Side-chain changes in a minibinder against a DUF6894 domain-containing protein

The starting design was a 94-residue minibinder that lay with one strand and its helix against a DUF6894 domain-containing protein from Phyllobacteriaceae. All structures were computed models of the complex, and all binding outcomes were predicted from them rather than measured.

Target sequence: MPTFSFMYLDCDDVEQEIKGIEFPTPEAARAEALRSAKDLYDEAVEAGQQPSGWAVRVRDKDGKQICEISFDDVKGMAVASPL

Starting binder sequence: SNPILRMRFDGHEFRADLRERTVRIRSNPGIVYKLLATPTVMELELPSGKWFLLTENKNGDWDLRGTSTDLNAQRLFLIVAVNLYRRQKREARQ

Predicted complex (target, then binder):
């Protein structure tokens, strides 16, 4: 199964990078990045923070960028996941 | 420090308890994920006994491994790990 890295950014600085995350396709990895960014944004807002500089960046194992989802991109969005 | 992290995931409230070493679902607290968190290792064990493991490598990056193919459990584990890191960063600023 293809592997990806997720980078959790704060104002363009990589705060944390997690490698070896498996998804069947790049599209599935992008969908998960969107959900993760929304969840992290919502949690930060509940904690009284303003996460305007946060983002999630996804790369494949070769370093090719799949996507970058900023918290501005997810502000106000509903979670598009089936329950 | 506060050993409890509350978060929402997939429309449900989850509670991670670092002292108890569990993650539980508010709406179904009989379902228990086992959580280990140290400075260099995090592990989530599913009710099935399958697991995910995060280990910090020499570069400060984290490597994910596991025996489970459950993508929702993988997402839950990653959100817990990132929220614990970011909460501790936020608390250090206060």
């Amino acid at each position: 199964m293809p592997t990806f890295s997720f980078m959790y950014l704060d104002c363009d600085d990589v705060e944390q990078e997690i490698k070896g995350i498996e998804f069947p396709t790049p599209e599935a990895a992008r969908a998960e990045a969107l959900r993760s960014a929304k969840d992290l944004y919502d949690e930060a807002v509940e904690a009284g923070q303003q996460p305007s500089g946060w983002a999630v960046r996804v790369r494949d194992k070769d370093g090719k960028q799949i996507c970058e989802i900023s918290f501005d991109d997810v502000k106000g969005m509903a979670v598009a996941s089936p329950l | 420090s506060n050993p409890i992290l509350r978060m929402r995931f997939d429309g449900h409230e989850f509670r991670a308890d670092l002292r108890e070493r569990t993650v539980r679902i508010r709406s179904n607290p009989g379902i228990v994920y086992k959580l280990l968190a140290t400075p260099t290792v995090m592990e989530l064990e599913l009710p099935s006994g399958k697991w995910f493991l995060l280990t910090e490598n020499k570069n400060g990056d984290w490597d994910l491994r596991g025996t489970s193919t459950d993508l929702n459990a993988q997402r839950l584990f990653l959100i817990v790990a990132v929220n614990l890191y970011r909460r501790q960063k936020r608390e250090a600023r206060q």

Binder W62 and L64 paired backbone to backbone with the target strand at E17 and K19, while binder L54 and L78 covered target I18. Along the binder helix, R75 reached target E32, R35 and D39, V82 rested on target Y8 and L40, and R86 and K89 formed salt bridges with target E15.

The first variant was D61I/R75H. Binder D61 had paired with target K19 close to the like-charged E17, and R75 had bridged target E32 and D39 beside the like-charged R35. Predicted affinity rose sharply, and the variant became the parent sequence. I61 lay against target E17 and K19, while H75 hydrogen-bonded to target E32 and D39 and touched R35 and S36. Binder D10 and N72 also engaged target R35. Either change may have relieved charge repulsion, but their effects could not be separated.

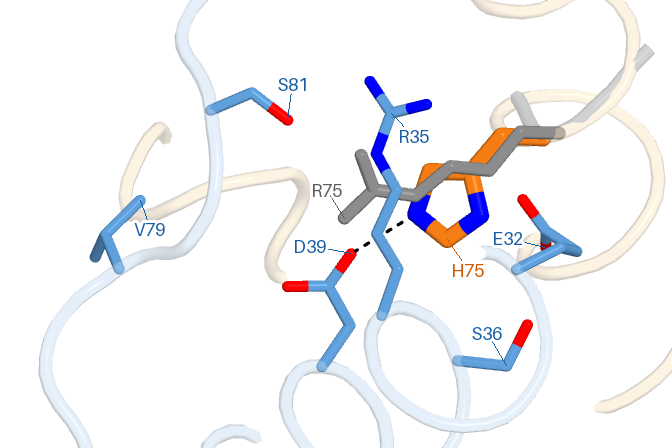
Binder R75H, with the old side chain in gray, the new one in orange and target residues including E32, R35, S36 and D39 in blue. Dashes in these pictures mark polar contacts in a single prediction; the discussion ignores those that don't recur across predictions.

G11V/L54K altered a loop glycine that grazed target D39 and V79 and the leucine on target I18. The modelled interaction became much weaker. Neither new residue held a steady contact, and binder F9 lost target L83. Uncovering the nonpolar I18 may have been costly, as may restricting the flexible loop with valine.

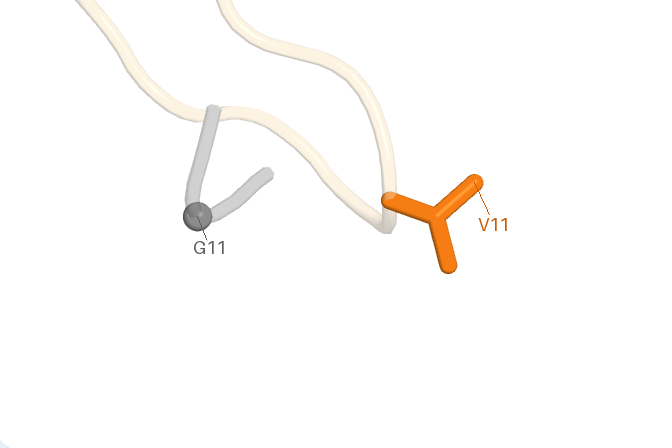
Binder G11V, with the earlier binder superimposed on the variant's pose.

In R8H/H75K, the arginine had touched target D42 and E43 and paired with E46, and the histidine had linked target E32 and D39. The pair was predicted to destabilize the complex. H8 only brushed target D39, and K75 lay against target F23 and E32 without the histidine's hydrogen bonds. The loss of polar contacts at either site could account for this.

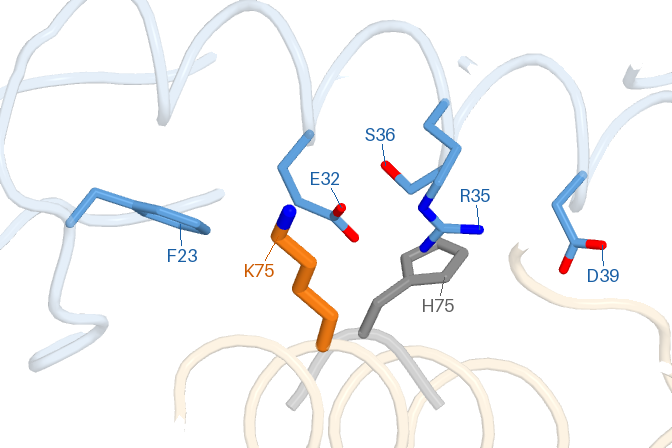
Binder H75K among target F23, E32, R35, S36 and D39.

R8Y/L54R replaced the binder's partners for target E46 and I18. Predicted affinity fell steeply, and the binder could not be placed reliably. No new contacts could be read, although removing a salt bridge and putting a charge at a nonpolar contact were both plausible causes.

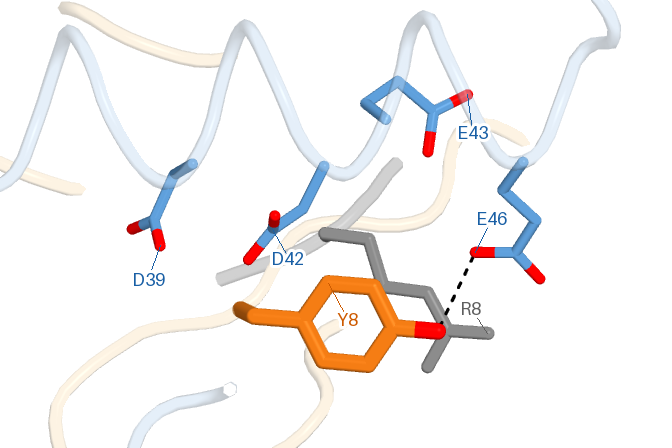
Binder R8Y near target D39, D42, E43 and E46.

L64D/H75Q changed the leucine that bonded to the backbone of target K19 and touched I21, along with the histidine between target E32 and D39. The modelled interaction was far weaker, with no dependable binding arrangement. Aspartate may have been ill suited beside the nonpolar I21, or glutamine a poor substitute for the ring.

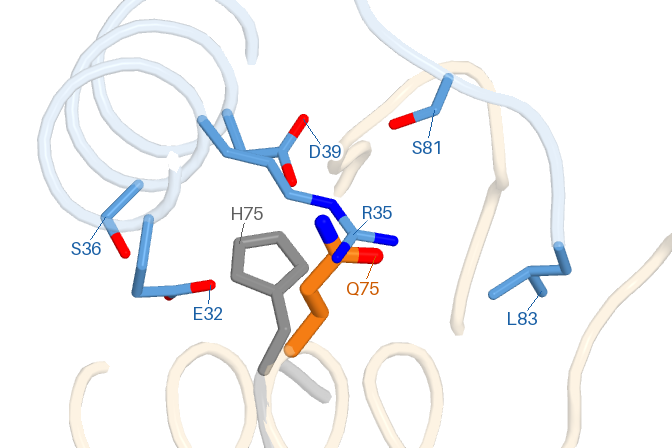
Binder H75Q, overlaid on the parent pose beside target E32, R35, S36 and D39.

In R8Y/W62Q, the arginine had paired with target E46, and the tryptophan had covered target Q16 and I18 from the paired strand. A large destabilization was predicted, and the binder's position was again uncertain. Both variants containing R8Y had fared badly, but neither isolated it, and lost cover over I18 may also have mattered.

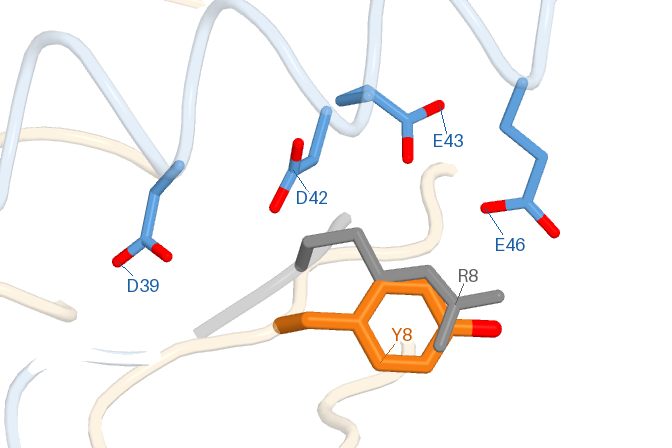
Binder R8Y, overlaid on the parent pose beside target D39, D42, E43 and E46.

M7R/N72H exchanged a methionine that skimmed target E43 and an asparagine that hydrogen-bonded to target R35 and touched L83. Predicted affinity was essentially unchanged, and the parent sequence was kept. R7 formed a salt bridge with target E43, whereas H72 found no lasting partner and binder D10 lost its bridge to target R35. The gains and losses may have cancelled.

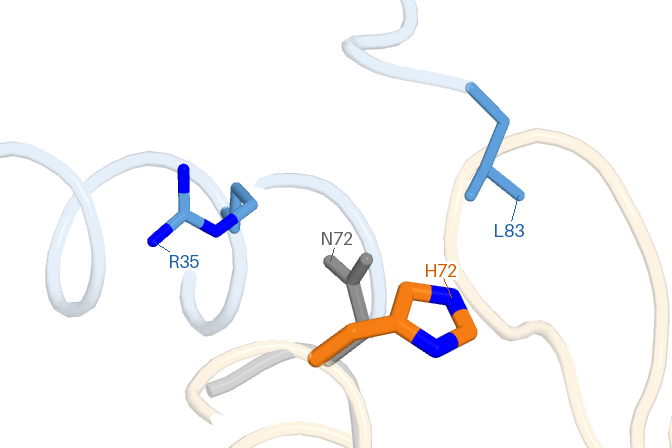
Binder N72H with target R35 and L83.

R6A/L78K involved an arginine at the fringe of target E43 and a leucine seated on target I18, I21 and E32. The modelled interaction weakened greatly. A6 remained peripheral, while K78 gained a salt bridge to target E32 but left I18. The lysine was the likelier cause, since an ion pair may not repay the cost of moving a charge into a nonpolar patch.

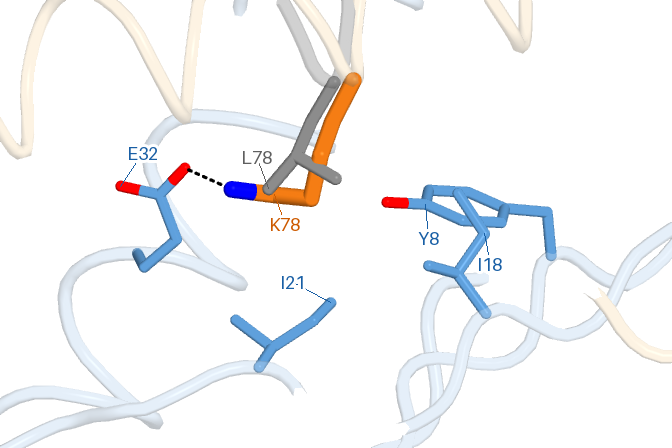
Binder L78K with target Y8, I18, I21 and E32.

N72L/Y85D replaced the asparagine at target R35 and L83 and a tyrosine lying on target E15 and Q16. The complex was predicted to be about as stable as before, and neither change was retained. L72 made no steady contact, but D85 and binder R86 hydrogen-bonded to target Q16, perhaps making up for the lost bond to R35.

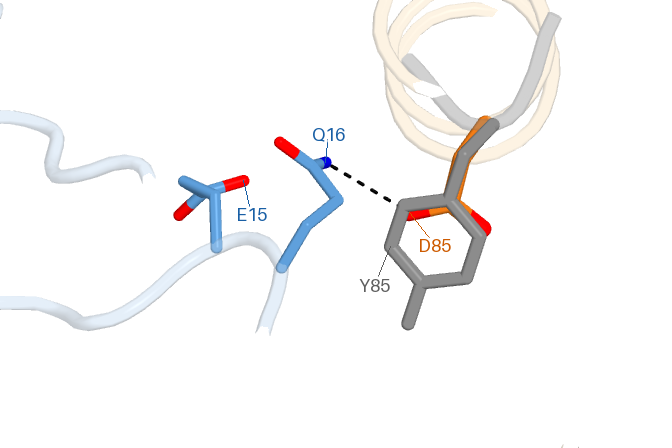
Binder Y85D beside target E15 and Q16.

H75Y/V82S altered the histidine bonded to target E32 and D39 and the valine on target Y8 and L40. There was a large fall in predicted affinity. Y75 rested on target F23 and E32 without those bonds, while S82 kept the valine's neighbours and hydrogen-bonded to target Y8. Tyrosine may have been too bulky for its site, or serine too small and polar.

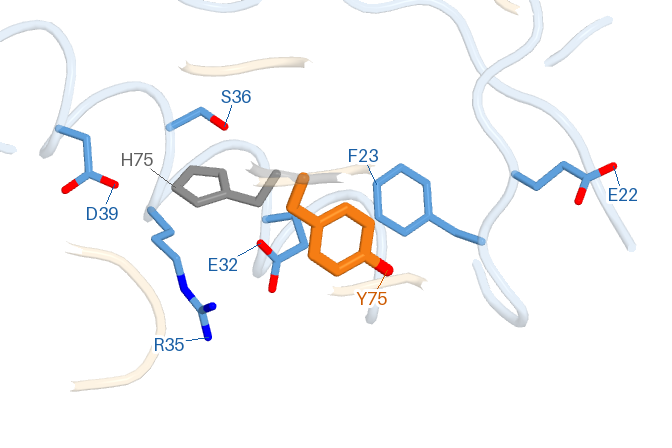
Binder H75Y with target residues including F23, E32, R35 and D39.

I61N/H75R changed the isoleucine on target E17 and K19 and returned the histidine at target E32 and D39 to arginine. This was predicted to destabilize the complex severely. The binder shifted, N61 touched only target E17, and R75 paired with target E32 while approaching the positive R35. Renewed repulsion and reduced packing were both consistent with the result.

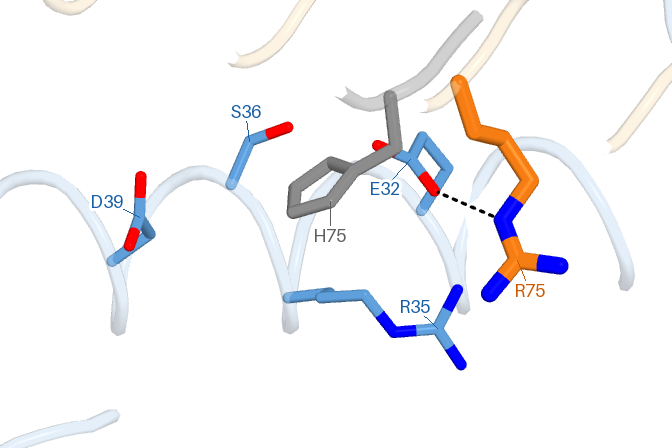
Binder H75R among target E32, R35, S36 and D39.

W62L/L64S shortened the strand side chains that covered target Q16, I18 and I21. The modelled interaction held roughly level, and the parent sequence stayed in place. The backbone bonds to target E17 and K19 persisted, and L62 still reached I18, although S64 no longer covered I21. The pairing apparently did not require either original side chain.

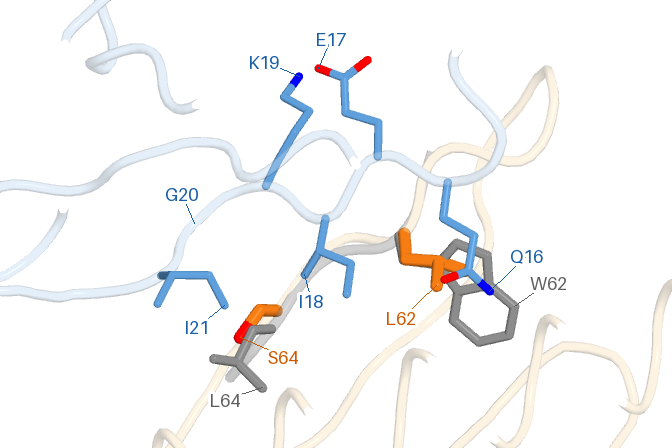
Binder W62L/L64S along target Q16 to I21.

In F9I/N28R, the phenylalanine had touched the target's terminal L83, and the loop asparagine had made no regular contact. Predicted affinity rose, and both changes entered the parent sequence. I9 stayed on target L83, which now also met binder D10 and H12, the latter through a hydrogen bond to the L83 backbone. R28 found no steady partner. The smaller isoleucine may have let the target's tail settle closer, though R28 could have helped through distant attraction to the acidic target.

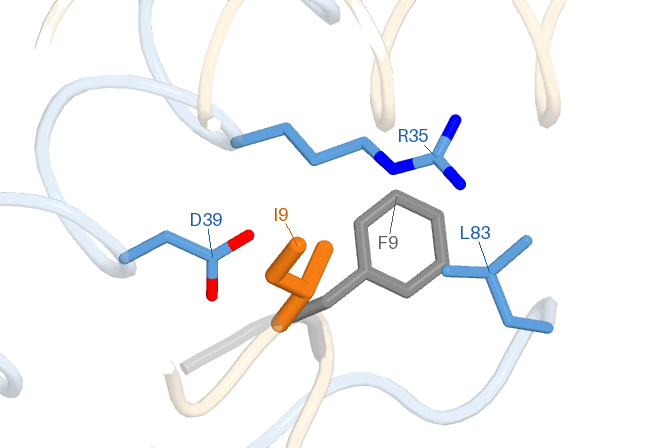
Binder F9I with target R35, D39 and L83.

N72Y/H75Y put tyrosines in place of the asparagine at target R35 and L83 and the histidine at target E32 and D39. Against the new parent sequence, the modelled interaction was much weaker. Y72 had no stable contact, and binder I9 lost target L83. Y75, however, hydrogen-bonded to target D39 and the backbone of R35 and S36, so its own contacts did not readily explain the drop. The added bulk may have disturbed the neighbouring tail.

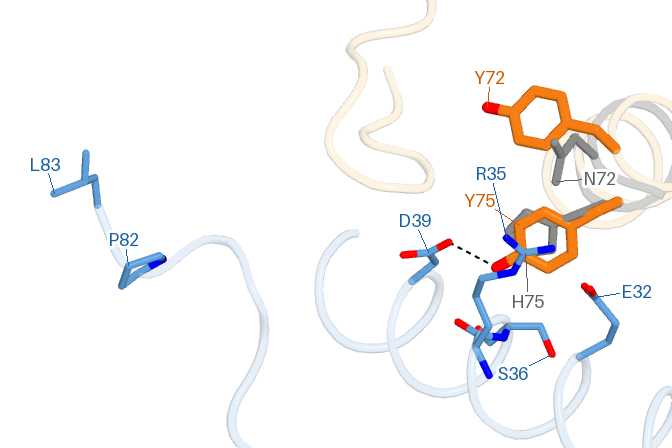
Binder N72Y/H75Y with target E32, R35, S36, D39, P82 and L83.

Q74R/Y85M replaced a glutamine in light contact with target I21, E22 and F23 and the tyrosine on target E15 and Q16. Predicted affinity hardly moved, so the variant was set aside. R74 leaned on target I21 and F23 and bonded to the E22 backbone, and M85 met target Q16 and I18. Binder L71 and W62 lost target F23 and Q16 respectively, suggesting that contacts had merely been redistributed.

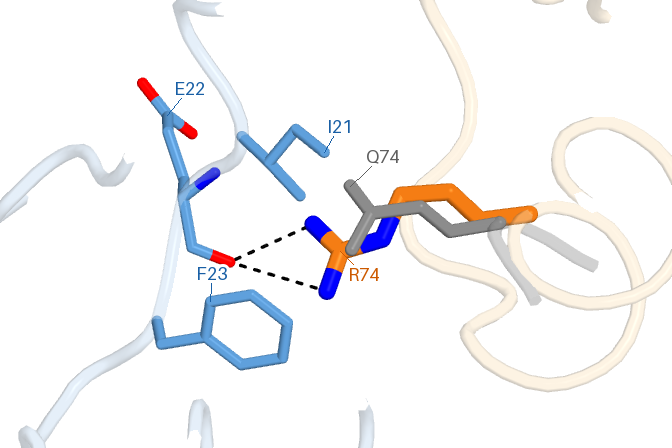
Binder Q74R beside target I21, E22 and F23.

G11M/H75D changed the glycine bordering target D39, V79 and A80 and the histidine linking target E32 and D39. A major loss of stability was predicted, and no trustworthy pose emerged. Aspartate would probably have been repelled by those acidic residues, and methionine may have crowded the loop.

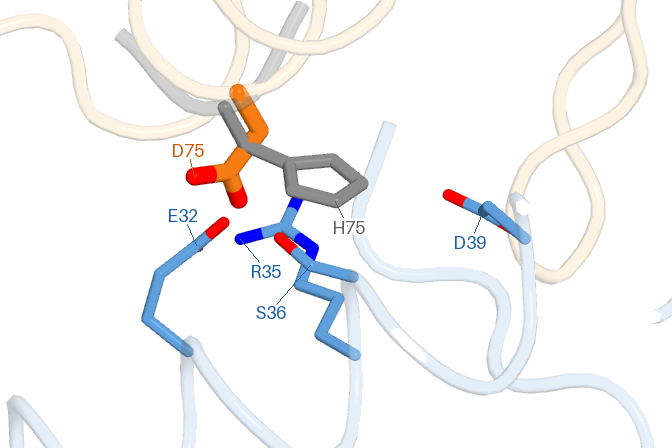
Binder H75D, overlaid on the parent pose beside target E32, R35, S36 and D39.

In D10F/L54D, the aspartate had paired with target R35 and touched P82 and L83, and the leucine had covered target I18. The modelled interaction weakened sharply. F10 lay on target R35 and L83 and kept a backbone bond to D39, but the salt bridge was gone. D54 lost hold of target I18, and binder I9 and H12 lost target L83. Either site could have been responsible.

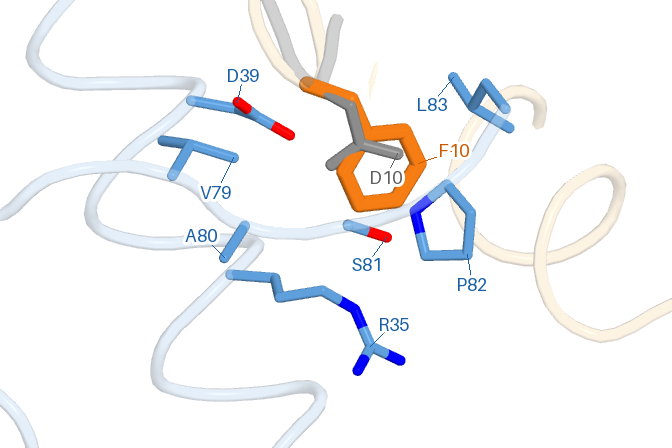
Binder D10F with target R35, D39 and V79 to L83.

N72W/Q74L exchanged the asparagine at target R35 and L83 and the glutamine skirting target I21 to F23. Predicted affinity remained about the same, and the changes were not carried forward. L74 settled on target I21 and F23, while W72 made no persistent contact and binder I9 and D10 released the target's tail. Better packing at one site possibly offset the loss at the other.

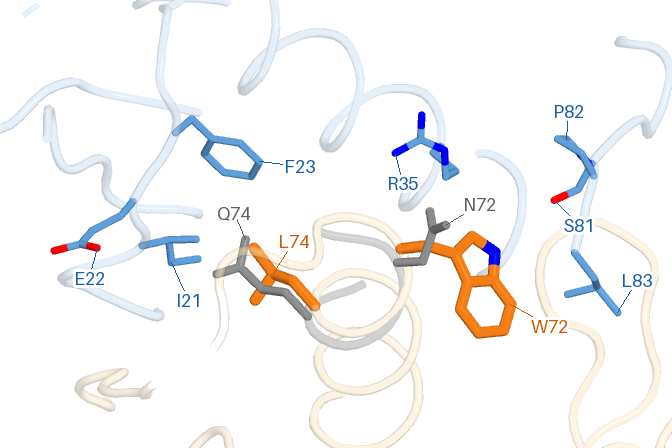
Binder N72W/Q74L with target residues including I21, F23, R35 and L83.

The best design overall was F9I/N28R/D61I/R75H, which had a confidently modelled interface and a far higher predicted affinity than the start.

Final binder sequence: SNPILRMRIDGHEFRADLRERTVRIRSRPGIVYKLLATPTVMELELPSGKWFLLTENKNGIWDLRGTSTDLNAQHLFLIVAVNLYRRQKREARQ

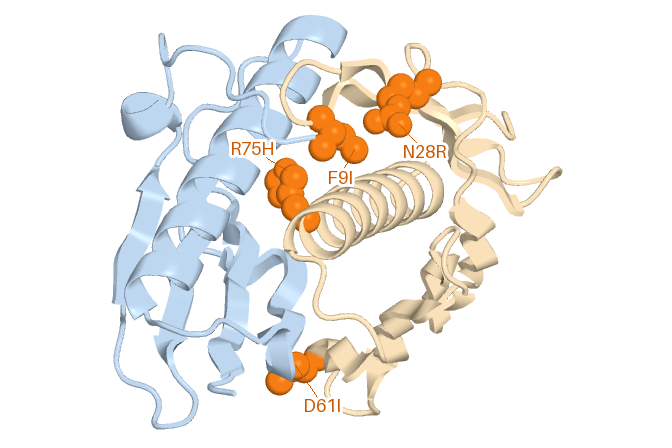
The final complex, with the target in pale blue, the binder in pale orange and the side chains that differ from the start as orange spheres.

The predictions favored a binder that paired its backbone with target E17 and K19 and surrounded that pairing with nonpolar side chains: binder L54, W62 and L78 over target I18, I61 along target E17 and K19, and I79 and V82 against target L40. At the target helix, where acidic and basic residues lay together, they favored histidine at binder position 75, bonded to target E32 and D39, with binder D10 opposite target R35 and binder R8 opposite target E46. Binder I9, H12 and F14 gathered around the target's terminal L83. Binder positions 7, 72, 74 and 85 accepted quite different side chains, and W62L/L64S was tolerated with the backbone pairing intact.

The predictions argued against a charge at binder position 54 or 78, and against replacing binder R8 or H75, since every such variant lost ground. Larger residues at binder G11 likewise appeared only in much weaker variants. Because all changes came in pairs, the best-supported preferences were those that recurred with different partners: a nonpolar residue at binder position 54 and histidine at position 75.